Q: The target is a class I SAM-dependent methyltransferase from the Patescibacteria group, and the starting design is a 69-residue minibinder.

Target: MLDDNFRQFIKEQIALPEKKWDSAFVDYIQKKYQELQKETGHFTAEQELEKGFQRYLDCLDISKDDLMGRRILDLGCGAGDFVKYCLGQGISREAYGLDILIEPEEINPGYRRFFLKGDFEQGIPLKDFDYIFSVAAVDAPYSEEVDRNLRRTVISALVALKHEGEIRIFPVRKAPPASGLAGIDFSRKKWMELLDDLKSKNWINYELRPIDIRAAGNKPDVWLEEVLIINKELVKINF

Starting design: MDENKGFTEEELAELEQSGRDFIEKNGRENSPVKQVVLFMRQFFEKNPDATAQQVAQAIDDALELYHNA

Backbone model:
Amino acid sequence: MLDDNFRQFIKEQIALPEKKWDSAFVDYIQKKYQELQKETGHFTAEQELEKGFQRYLDCLDISKDDLMGRRILDLGCGAGDFVKYCLGQGISREAYGLDILIEPEEINPGYRRFFLKGDFEQGIPLKDFDYIFSVAAVDAPYSEEVDRNLRRTVISALVALKHEGEIRIFPVRKAPPASGLAGIDFSRKKWMELLDDLKSKNWINYELRPIDIRAAGNKPDVWLEEVLIINKELVKINF
Amino acid sequence: MDENKGFTEEELAELEQSGRDFIEKNGRENSPVKQVVLFMRQFFEKNPDATAQQVAQAIDDALELYHNA
């Protein structure tokens, strides 16, 4: 029953403070979220973590074996499903999450010390990672009006990374020619400018590797998605 | 105006990009309802003539981004 009354109801509800939200509005959103969870499969809490973990493997084009025993940082980890699965399954004893929205006090005490609330653009308070990952978190600005410091983020990650470590960031997007997706074009330009600059200085090597958009849950008809893989040219970053 | 008119595939892709931009600028909330509210405030500023179907699609997009972030 999608009509103008529905549209106006949503518009009115979103303007209200949380304590005044109508229960019908809250129920509508919660039911849609429950349906989304059902469409992705019927999962126990552990199966939900496994799904999140598998999504990371697919997006980052990396295997569980590659992660075994590694010191891992997840930038913009969200609810922390990847980190929790790594820790809970014994894949890594040193998997950490950094996210601006995470509330460590609300995380199970057994996981809590592995999660930090913070803005990775302001620095990364941990060091010596074998892997630093970002899935749907680190991204270049989509326009000149977006206040984001991609260079500072990448440099901070390189500082936190072991000399032999690797950064993987998904997605870096490429719009098809003449698609009119100016934000994606701008974002890609900013990525390429930064990466080429760092490579020209012999600070890094990098690869952009195509990923099946369907595995990443995005729409395959509009843009290409790649995983960015960065390795540092060791001595340049430490000075 | 046809209240059943939704966004095209291209428009949905642009909406998804707008949602990712929103999360980067404003952060991710710890509740799907809060996330939808914040996303939809910006959505209505950018899409004042959105149909009821487009509003529903935007809510779905916000929830998908919340779920996957």
């Amino acid at each position: 029953m999608l009509d103008d009354n529905f549209r106006q109801f949503i518009k009115e509800q979103i303007a209200l403070p949380e304590k005044k939200w109508d229960s019908a509005f809250v129920d509508y959103i919660q039911k849609k979220y429950q349906e989304l969870q059902k469409e992705t499969g019927h999962f126990t809490a552990e199966q939900e973590l496994e799904k999140g973990f598998q999504r990371y493997l697919d997006c980052l084009d990396i295997s569980k074996d590659d992660l075994m025993g590694r010191r891992i940082l997840d930038l913009g980890c969200g609810a922390g499903d990847f980190v929790k699965y790594c820790l809970g399954q014994g894949i890594s004893r040193e998997a950490y999450g950094l996210d601006i929205l995470i509330e460590p006090e609300e995380i199970n005490p057994g996981y809590r010390r592995f999660f930090l609330k913070g803005d990775f653009e302001q620095g990364i308070p941990l060091k010596d990672f074998d892997y630093i990952f970002s899935v749907a978190a680190v991204d270049a600005p989509y326009s000149e009006e977006v206040d984001r410091n991609l260079r500072r983020t990448v440099i901070s990650a390189l500082v936190a990374l072991k000399h032999e470590g690797e950064i993987r960031i998904f997605p870096v997007r490429k719009a098809p020619p003449a698609s009119g997706l100016a934000g994606i074009d701008f974002s890609r330009k900013k990525w390429m400018e930064l990466l080429d600059d760092l490579k020209s200085k012999n600070w890094i090597n990098y690869e952009l590797r195509p990923i099946d958009i369907r595995a990443a849950g995005n729409k395959p008809d509009v843009w290409l998605e790649e995983v960015l893989i960065i390795n540092k040219e060791l001595v340049k970053i430490n000075f | 105006m046809d209240e059943n008119k939704g966004f095209t595939e291209e428009e949905l892709a642009e909406l998804e990009q707008s949602g990712r931009d929103f999360i980067e600028k404003n952060g991710r909330e710890n509740s799907p309802v809060k996330q939808v509210v914040l996303f939809m405030r910006q959505f209505f500023e950018k899409n004042p003539d959105a149909t009821a179907q487009q509003v529903a699609q935007a809510i779905d997009d916000a929830l998908e981004l919340y779920h996957n972030a």

How does the binder sit?

A: Its second and third helices cover a largely hydrophobic target surface that includes Phe6, Ile10, Ile14, Trp21, Ile29 and Tyr33. Binder Lys34 and Asp60 form salt bridges with target Glu18 and Lys32, while the first helix reaches target Tyr142 and Arg148. Every structure and outcome here is computed, with no binding measurements behind it.

Q: The first round makes two swaps in a binder loop, Arg28Asp/Glu29Tyr. What happens?

A: Predicted binding is about the same. Arg28 only grazes the target, and Asp28 has no steady contact. Tyr29, unlike Glu29, rests on target Gln30 and makes a backbone hydrogen bond with it, but the pose shifts and binder His67 loses its hydrogen bond to target Tyr33. Gains and losses may cancel. The starting design remains the parent sequence, the best so far, on which each round builds.

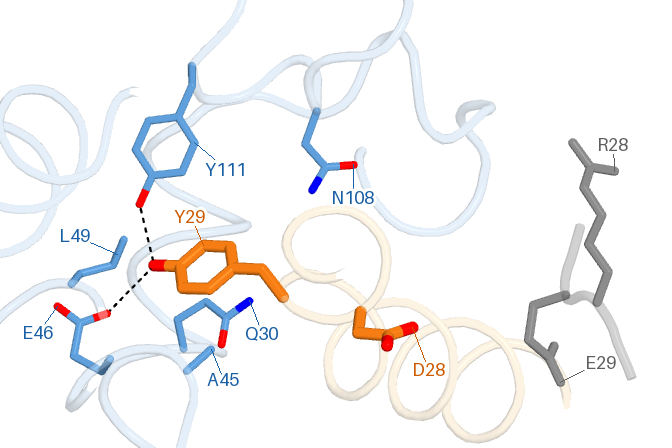
Arg28Asp/Glu29Tyr with target residues including Gln30, Glu46 and Tyr111, showing old side chains in gray, new ones in orange and target residues in blue. Only one of the repeated predictions is pictured each time, with dashes for its possible hydrogen bonds; the discussion ignores those that don't recur across predictions.

Q: What about Glu16Lys, in the first helix?

A: Predicted affinity rises, and Lys16 joins the parent sequence. The pose shifts, but neither side chain makes steady contact with the target, so the contacts leave this gain unexplained.

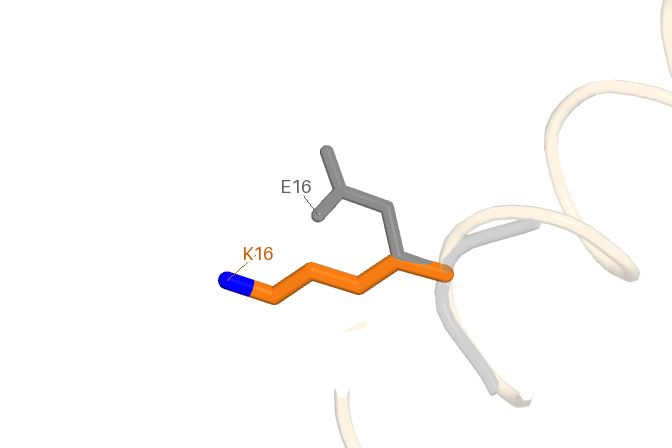
Glu16Lys, with no target residue near enough to draw.

Q: And Ala56Met/Tyr66Ala, in the third helix?

A: Predicted binding is far weaker, so both are dropped. Met56 meets target Leu2 and Phe6 as alanine does, while Ala66 gives up most of the packing against target Tyr33. The binder shifts, losing the Lys34 salt bridge, the His67 hydrogen bond to target Tyr33 and Ile59's contact with target Ile29. Crowding at 56, the missing ring at 66, or both could be responsible.

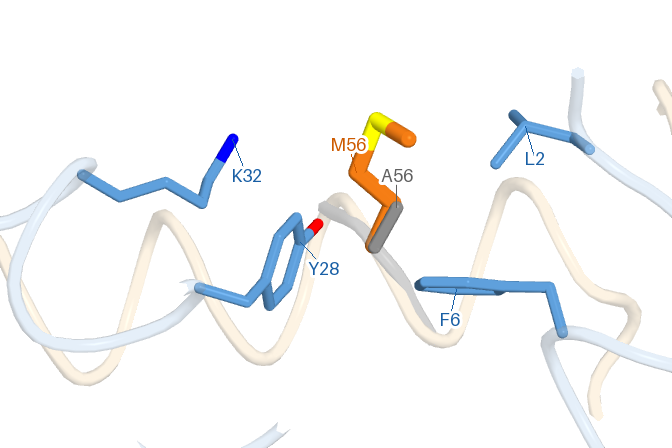
Ala56Met with target Leu2, Phe6, Tyr28 and Lys32.

Q: What does Glu3Pro do near the binder's N-terminus?

A: It is predicted to be tolerated, with no clear gain, and the parent sequence stands. Glu3 lies against target Asp3 and Asp4 and forms a salt bridge with target Arg7, whereas proline has no steady contact. Losing that attraction may be offset by relieving the repulsion from Asp4.

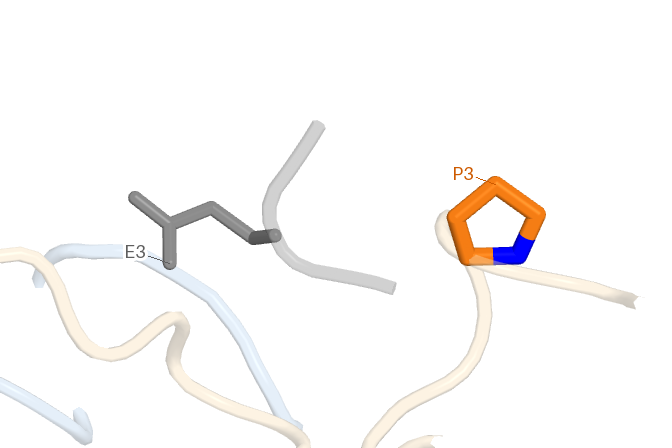
Glu3Pro, with no target residue in drawing range.

Q: How does Ile59Phe fare in the third helix?

A: It is predicted to be severely damaging and is discarded. Ile59 sits against target Ile10 and Ile29. Phenylalanine keeps both and adds target Tyr28, but the pose moves and binder His67 loses its hydrogen bond to target Tyr33. The ring is probably too bulky for a space that suits a branched aliphatic side chain.

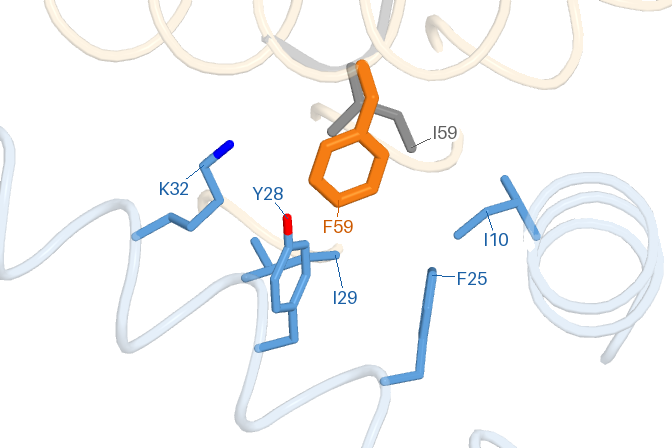
Ile59Phe among target Ile10, Phe25, Tyr28, Ile29 and Lys32.

Q: What about Tyr66Phe?

A: The predicted effect is neutral, so Tyr66 stays. Either ring lies against target Tyr33, which suggests the hydroxyl contributes little.

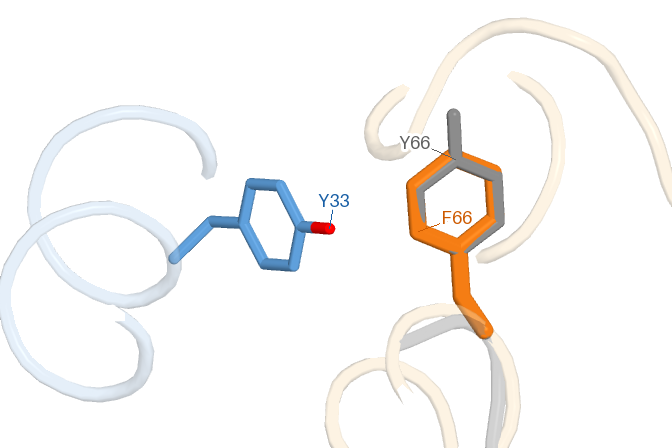
Tyr66Phe beside target Tyr33.

Q: What comes of Lys34Leu/Leu63Gly, in the second and third helices?

A: Predicted affinity falls sharply, and neither is kept. Leu34 still touches target Trp21 but cannot form lysine's salt bridge with target Glu18. Gly63 gives up leucine's packing on target Lys32 and Tyr33, and glycine also tends to destabilize helices. Either swap could account for the fall, which new polar contacts elsewhere do not prevent.

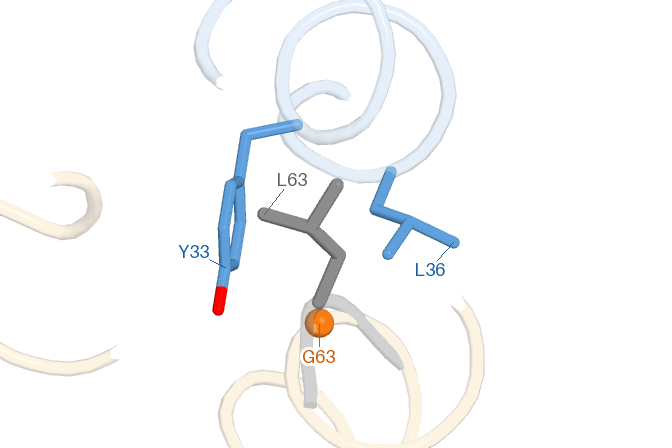
Leu63Gly with target Tyr33 and Leu36.

Q: And Gln53Tyr, in the third helix?

A: Predicted binding hardly changes, leaving the parent sequence as it is. Tyrosine packs against target Leu2, which glutamine only brushes, and binder Asn4 gains a hydrogen bond to that residue's backbone. However, binder Ala56 comes away from target Phe6, perhaps evening things out.

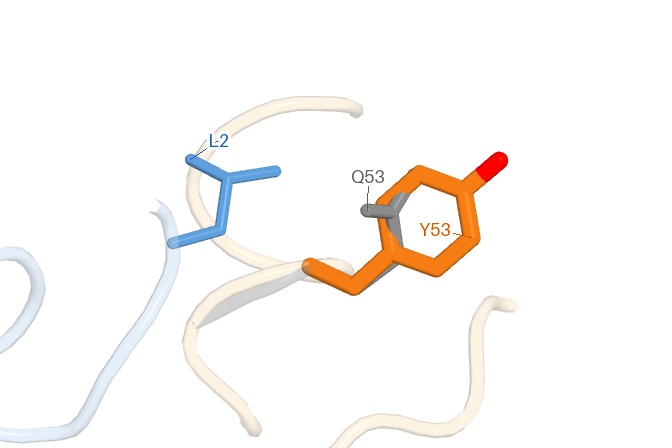
Gln53Tyr beside target Leu2.

Q: What does Pro48Leu/Glu64Pro do?

A: The pair is predicted to diminish binding and is set aside. In a binder loop, Leu48 trades proline's light touch on target Lys11 for a backbone hydrogen bond with target Arg7. Position 64 skims target Leu36 either way, but proline may distort the third helix. That would fit nearby binder His67 losing contact with target Leu36 and Thr40, though neither swap is tested alone.

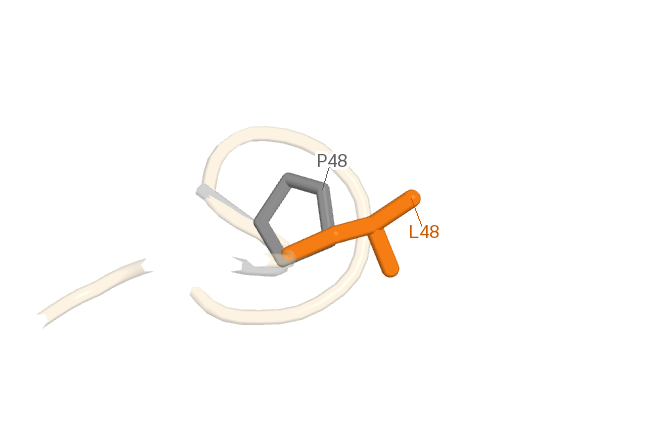
Pro48Leu, with no target residue close enough to show.

Q: How about Glu3Tyr/Val33Trp?

A: The predicted effect is negative, so the parent sequence holds. Tyr3 loses glutamate's contacts. In the second helix, Trp33 keeps valine's target partners, Trp21, Val26, Ile29 and Gln30, and adds a hydrogen bond to the Val26 backbone. Yet the pose shifts, and binder Arg41 loses its hydrogen bond to the backbone of target Leu16. Since Glu3Pro sheds the same contacts harmlessly, tryptophan's bulk is the likelier cause, though this is unproven.

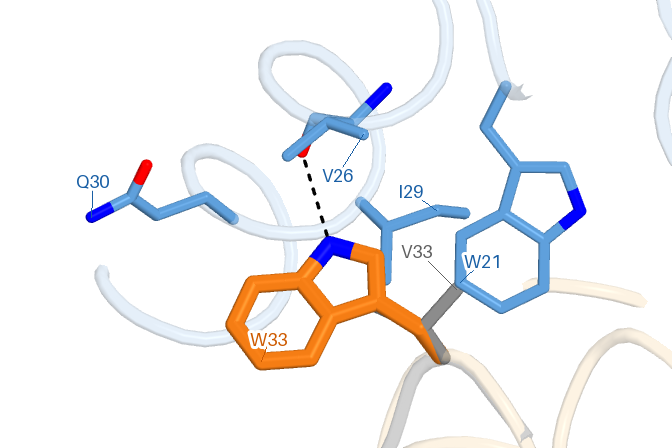
Val33Trp among target Trp21, Val26, Ile29 and Gln30.

Q: What happens with Gln53Met/Asn68Glu?

A: Predicted affinity stays roughly level, and neither carries forward. Met53 settles against target Leu2, while Glu68 loses asparagine's faint contact with target Lys51. As with Tyr53, extra packing on target Leu2 brings no evident benefit.

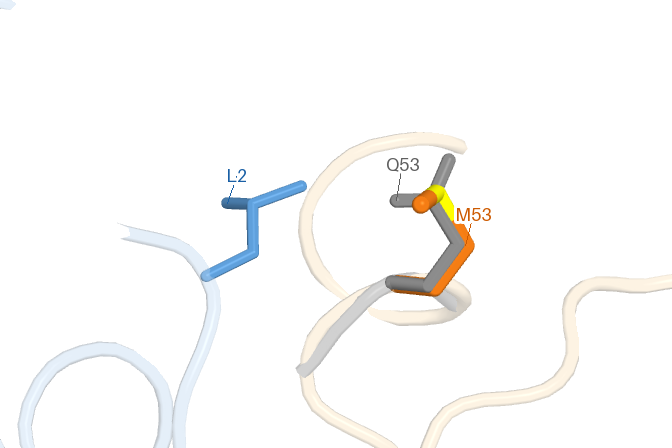
Gln53Met next to target Leu2.

Q: And Pro32Leu/Ala69Asp?

A: Predicted binding is weaker, so both are dropped. Leu32, at the start of the second helix, keeps proline's contact with target Tyr33 and adds target Ile29, but binder Phe44 slips off target Ile10. Position 69 has no steady contact either way. Losing proline's rigidity may matter, though the pairing leaves that uncertain.

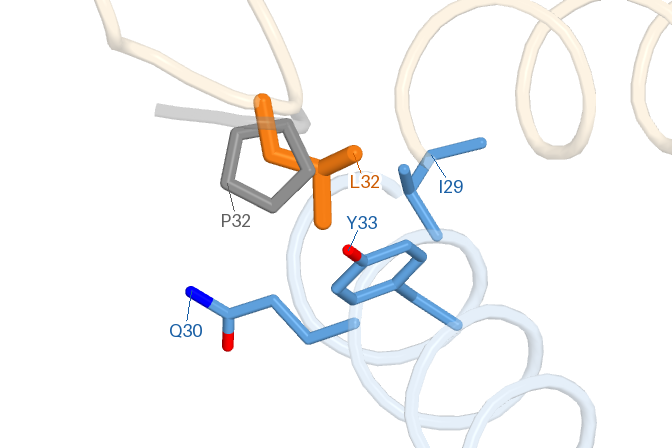
Pro32Leu with target Ile29, Gln30 and Tyr33.

Q: What about Ile23Leu/Lys25Arg, in the first helix?

A: This pair is predicted to boost binding, and both enter the parent sequence. Neither original residue has a steady target contact. Now Leu23 brushes target Arg214, while Arg25 makes a backbone hydrogen bond with it and lies against target Val222. In the shifted pose, binder Asn30 also hydrogen-bonds to the backbone of target Gly76. Engaging these target loops plausibly helps, but the credit cannot be divided between the swaps.

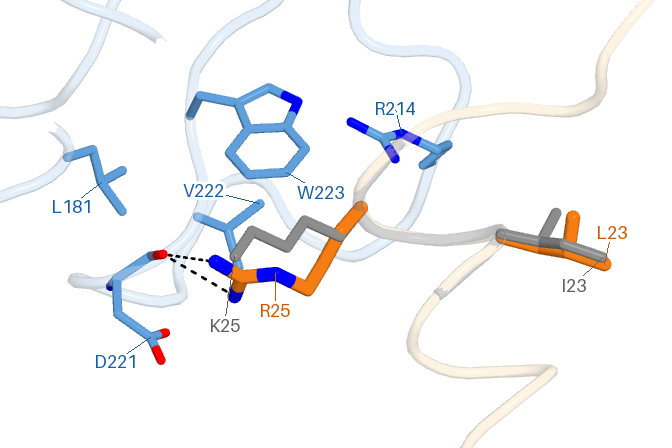
Ile23Leu/Lys25Arg with target Leu181, Arg214, Asp221, Val222 and Trp223.

Q: What does Pro32Ala do?

A: Predicted affinity falls steeply, and Pro32 stays. Alanine still touches target Tyr33, but the binder adopts a different pose. Proline's constrained ring probably sets the geometry where the second helix begins, which would also fit the leucine result.

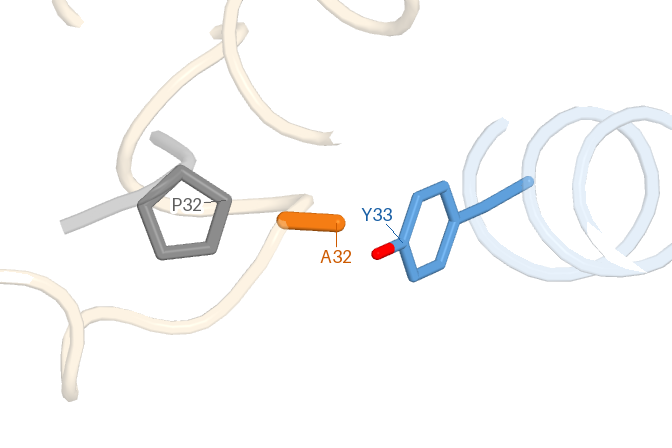
Pro32Ala beside target Tyr33.

Q: How does Glu24Gln/Arg41Trp fare?

A: It is predicted to be damaging and is not kept. Gln24 loses glutamate's salt bridge with target Lys219 and its backbone hydrogen bond with target Arg214. Trp41 still packs against target Ile14 but lacks arginine's hydrogen bonds to the backbone of target Ile14 and Leu16. Both swaps remove polar anchors, so either may contribute.

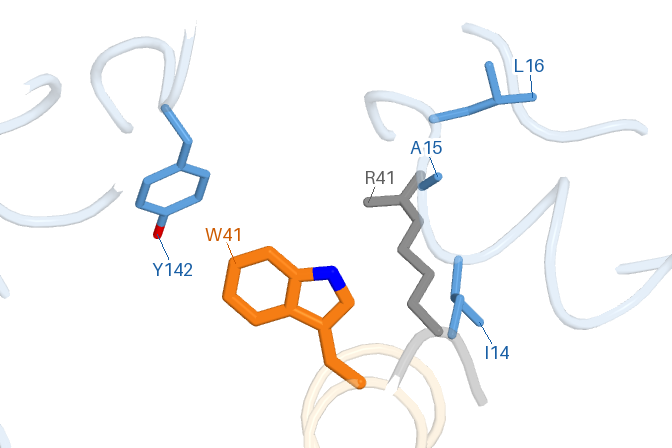
Arg41Trp with target Ile14, Ala15, Leu16 and Tyr142.

Q: And Glu29Pro/Asn68Leu?

A: Predicted binding is weaker, and the parent sequence is retained. Glu29 grazes target Arg55 and Ala136, and proline only the latter. Position 68 has no steady contact either way, while binder His67 gains packing on target Thr40. These small changes explain little, though proline might strain the binder loop.

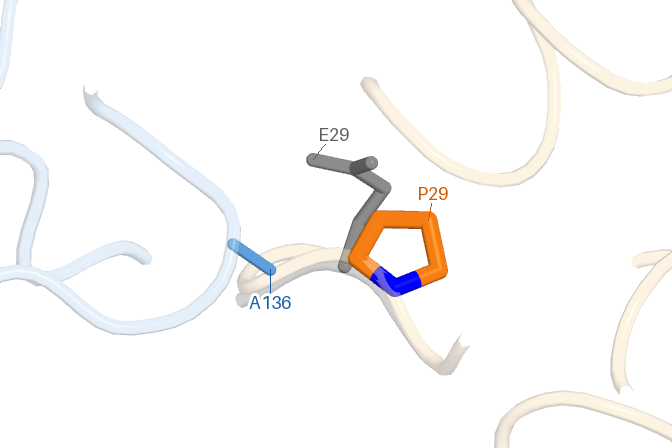
Glu29Pro near target Ala136.

Q: Which design is best overall?

A: The one carrying Glu16Lys/Ile23Leu/Lys25Arg. Its predicted binding is far stronger than the starting design's, and its interface is modelled with confidence.

Final design: MDENKGFTEEELAELKQSGRDFLERNGRENSPVKQVVLFMRQFFEKNPDATAQQVAQAIDDALELYHNA

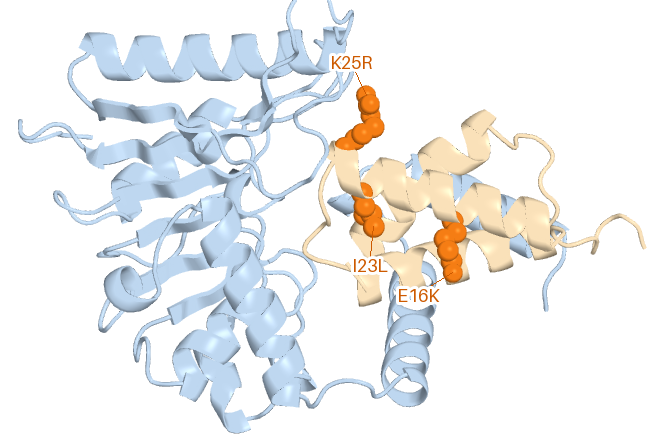
The whole final complex, with the target pale blue, the binder pale orange and side chains that differ from the start as orange spheres.

Q: What does this target want from a binder?

A: The predictions favor a closely fitted hydrophobic core. Binder Val33, Val36, Val37, Met40, Phe44, Val55, Ile59 and Leu63 cover the target's helical face, including Ile10, Ile14, Trp21, Ile29 and Tyr33, with small alanines at 52 and 56 against target Leu2. Single swaps support keeping isoleucine at 59 and proline at 32, and show that either tyrosine or phenylalanine serves at 66.

Around that core, the favored design has complementary polar groups: binder Lys34 with target Glu18 and Asp99, binder Asp60 with target Lys32, binder Arg41 with the target backbone at Ile14 and Leu16, and binder His67 with target Tyr33 and Thr40. Binder Glu24, Arg25 and Asn30 extend the interface to the target loops at Lys219, Arg214 and Gly76. Lysine is also favored at binder position 16, for no visible reason.

The predictions argue against a bulky ring at 59 and replacing Pro32. Less certainly, since these swaps come in pairs, they disfavor enlarging 33 or 56, stripping side chains from 63 or 66, removing the charges at 24, 34 or 41, and placing proline at 29 or 64. Added contacts alone do not reliably raise predicted affinity.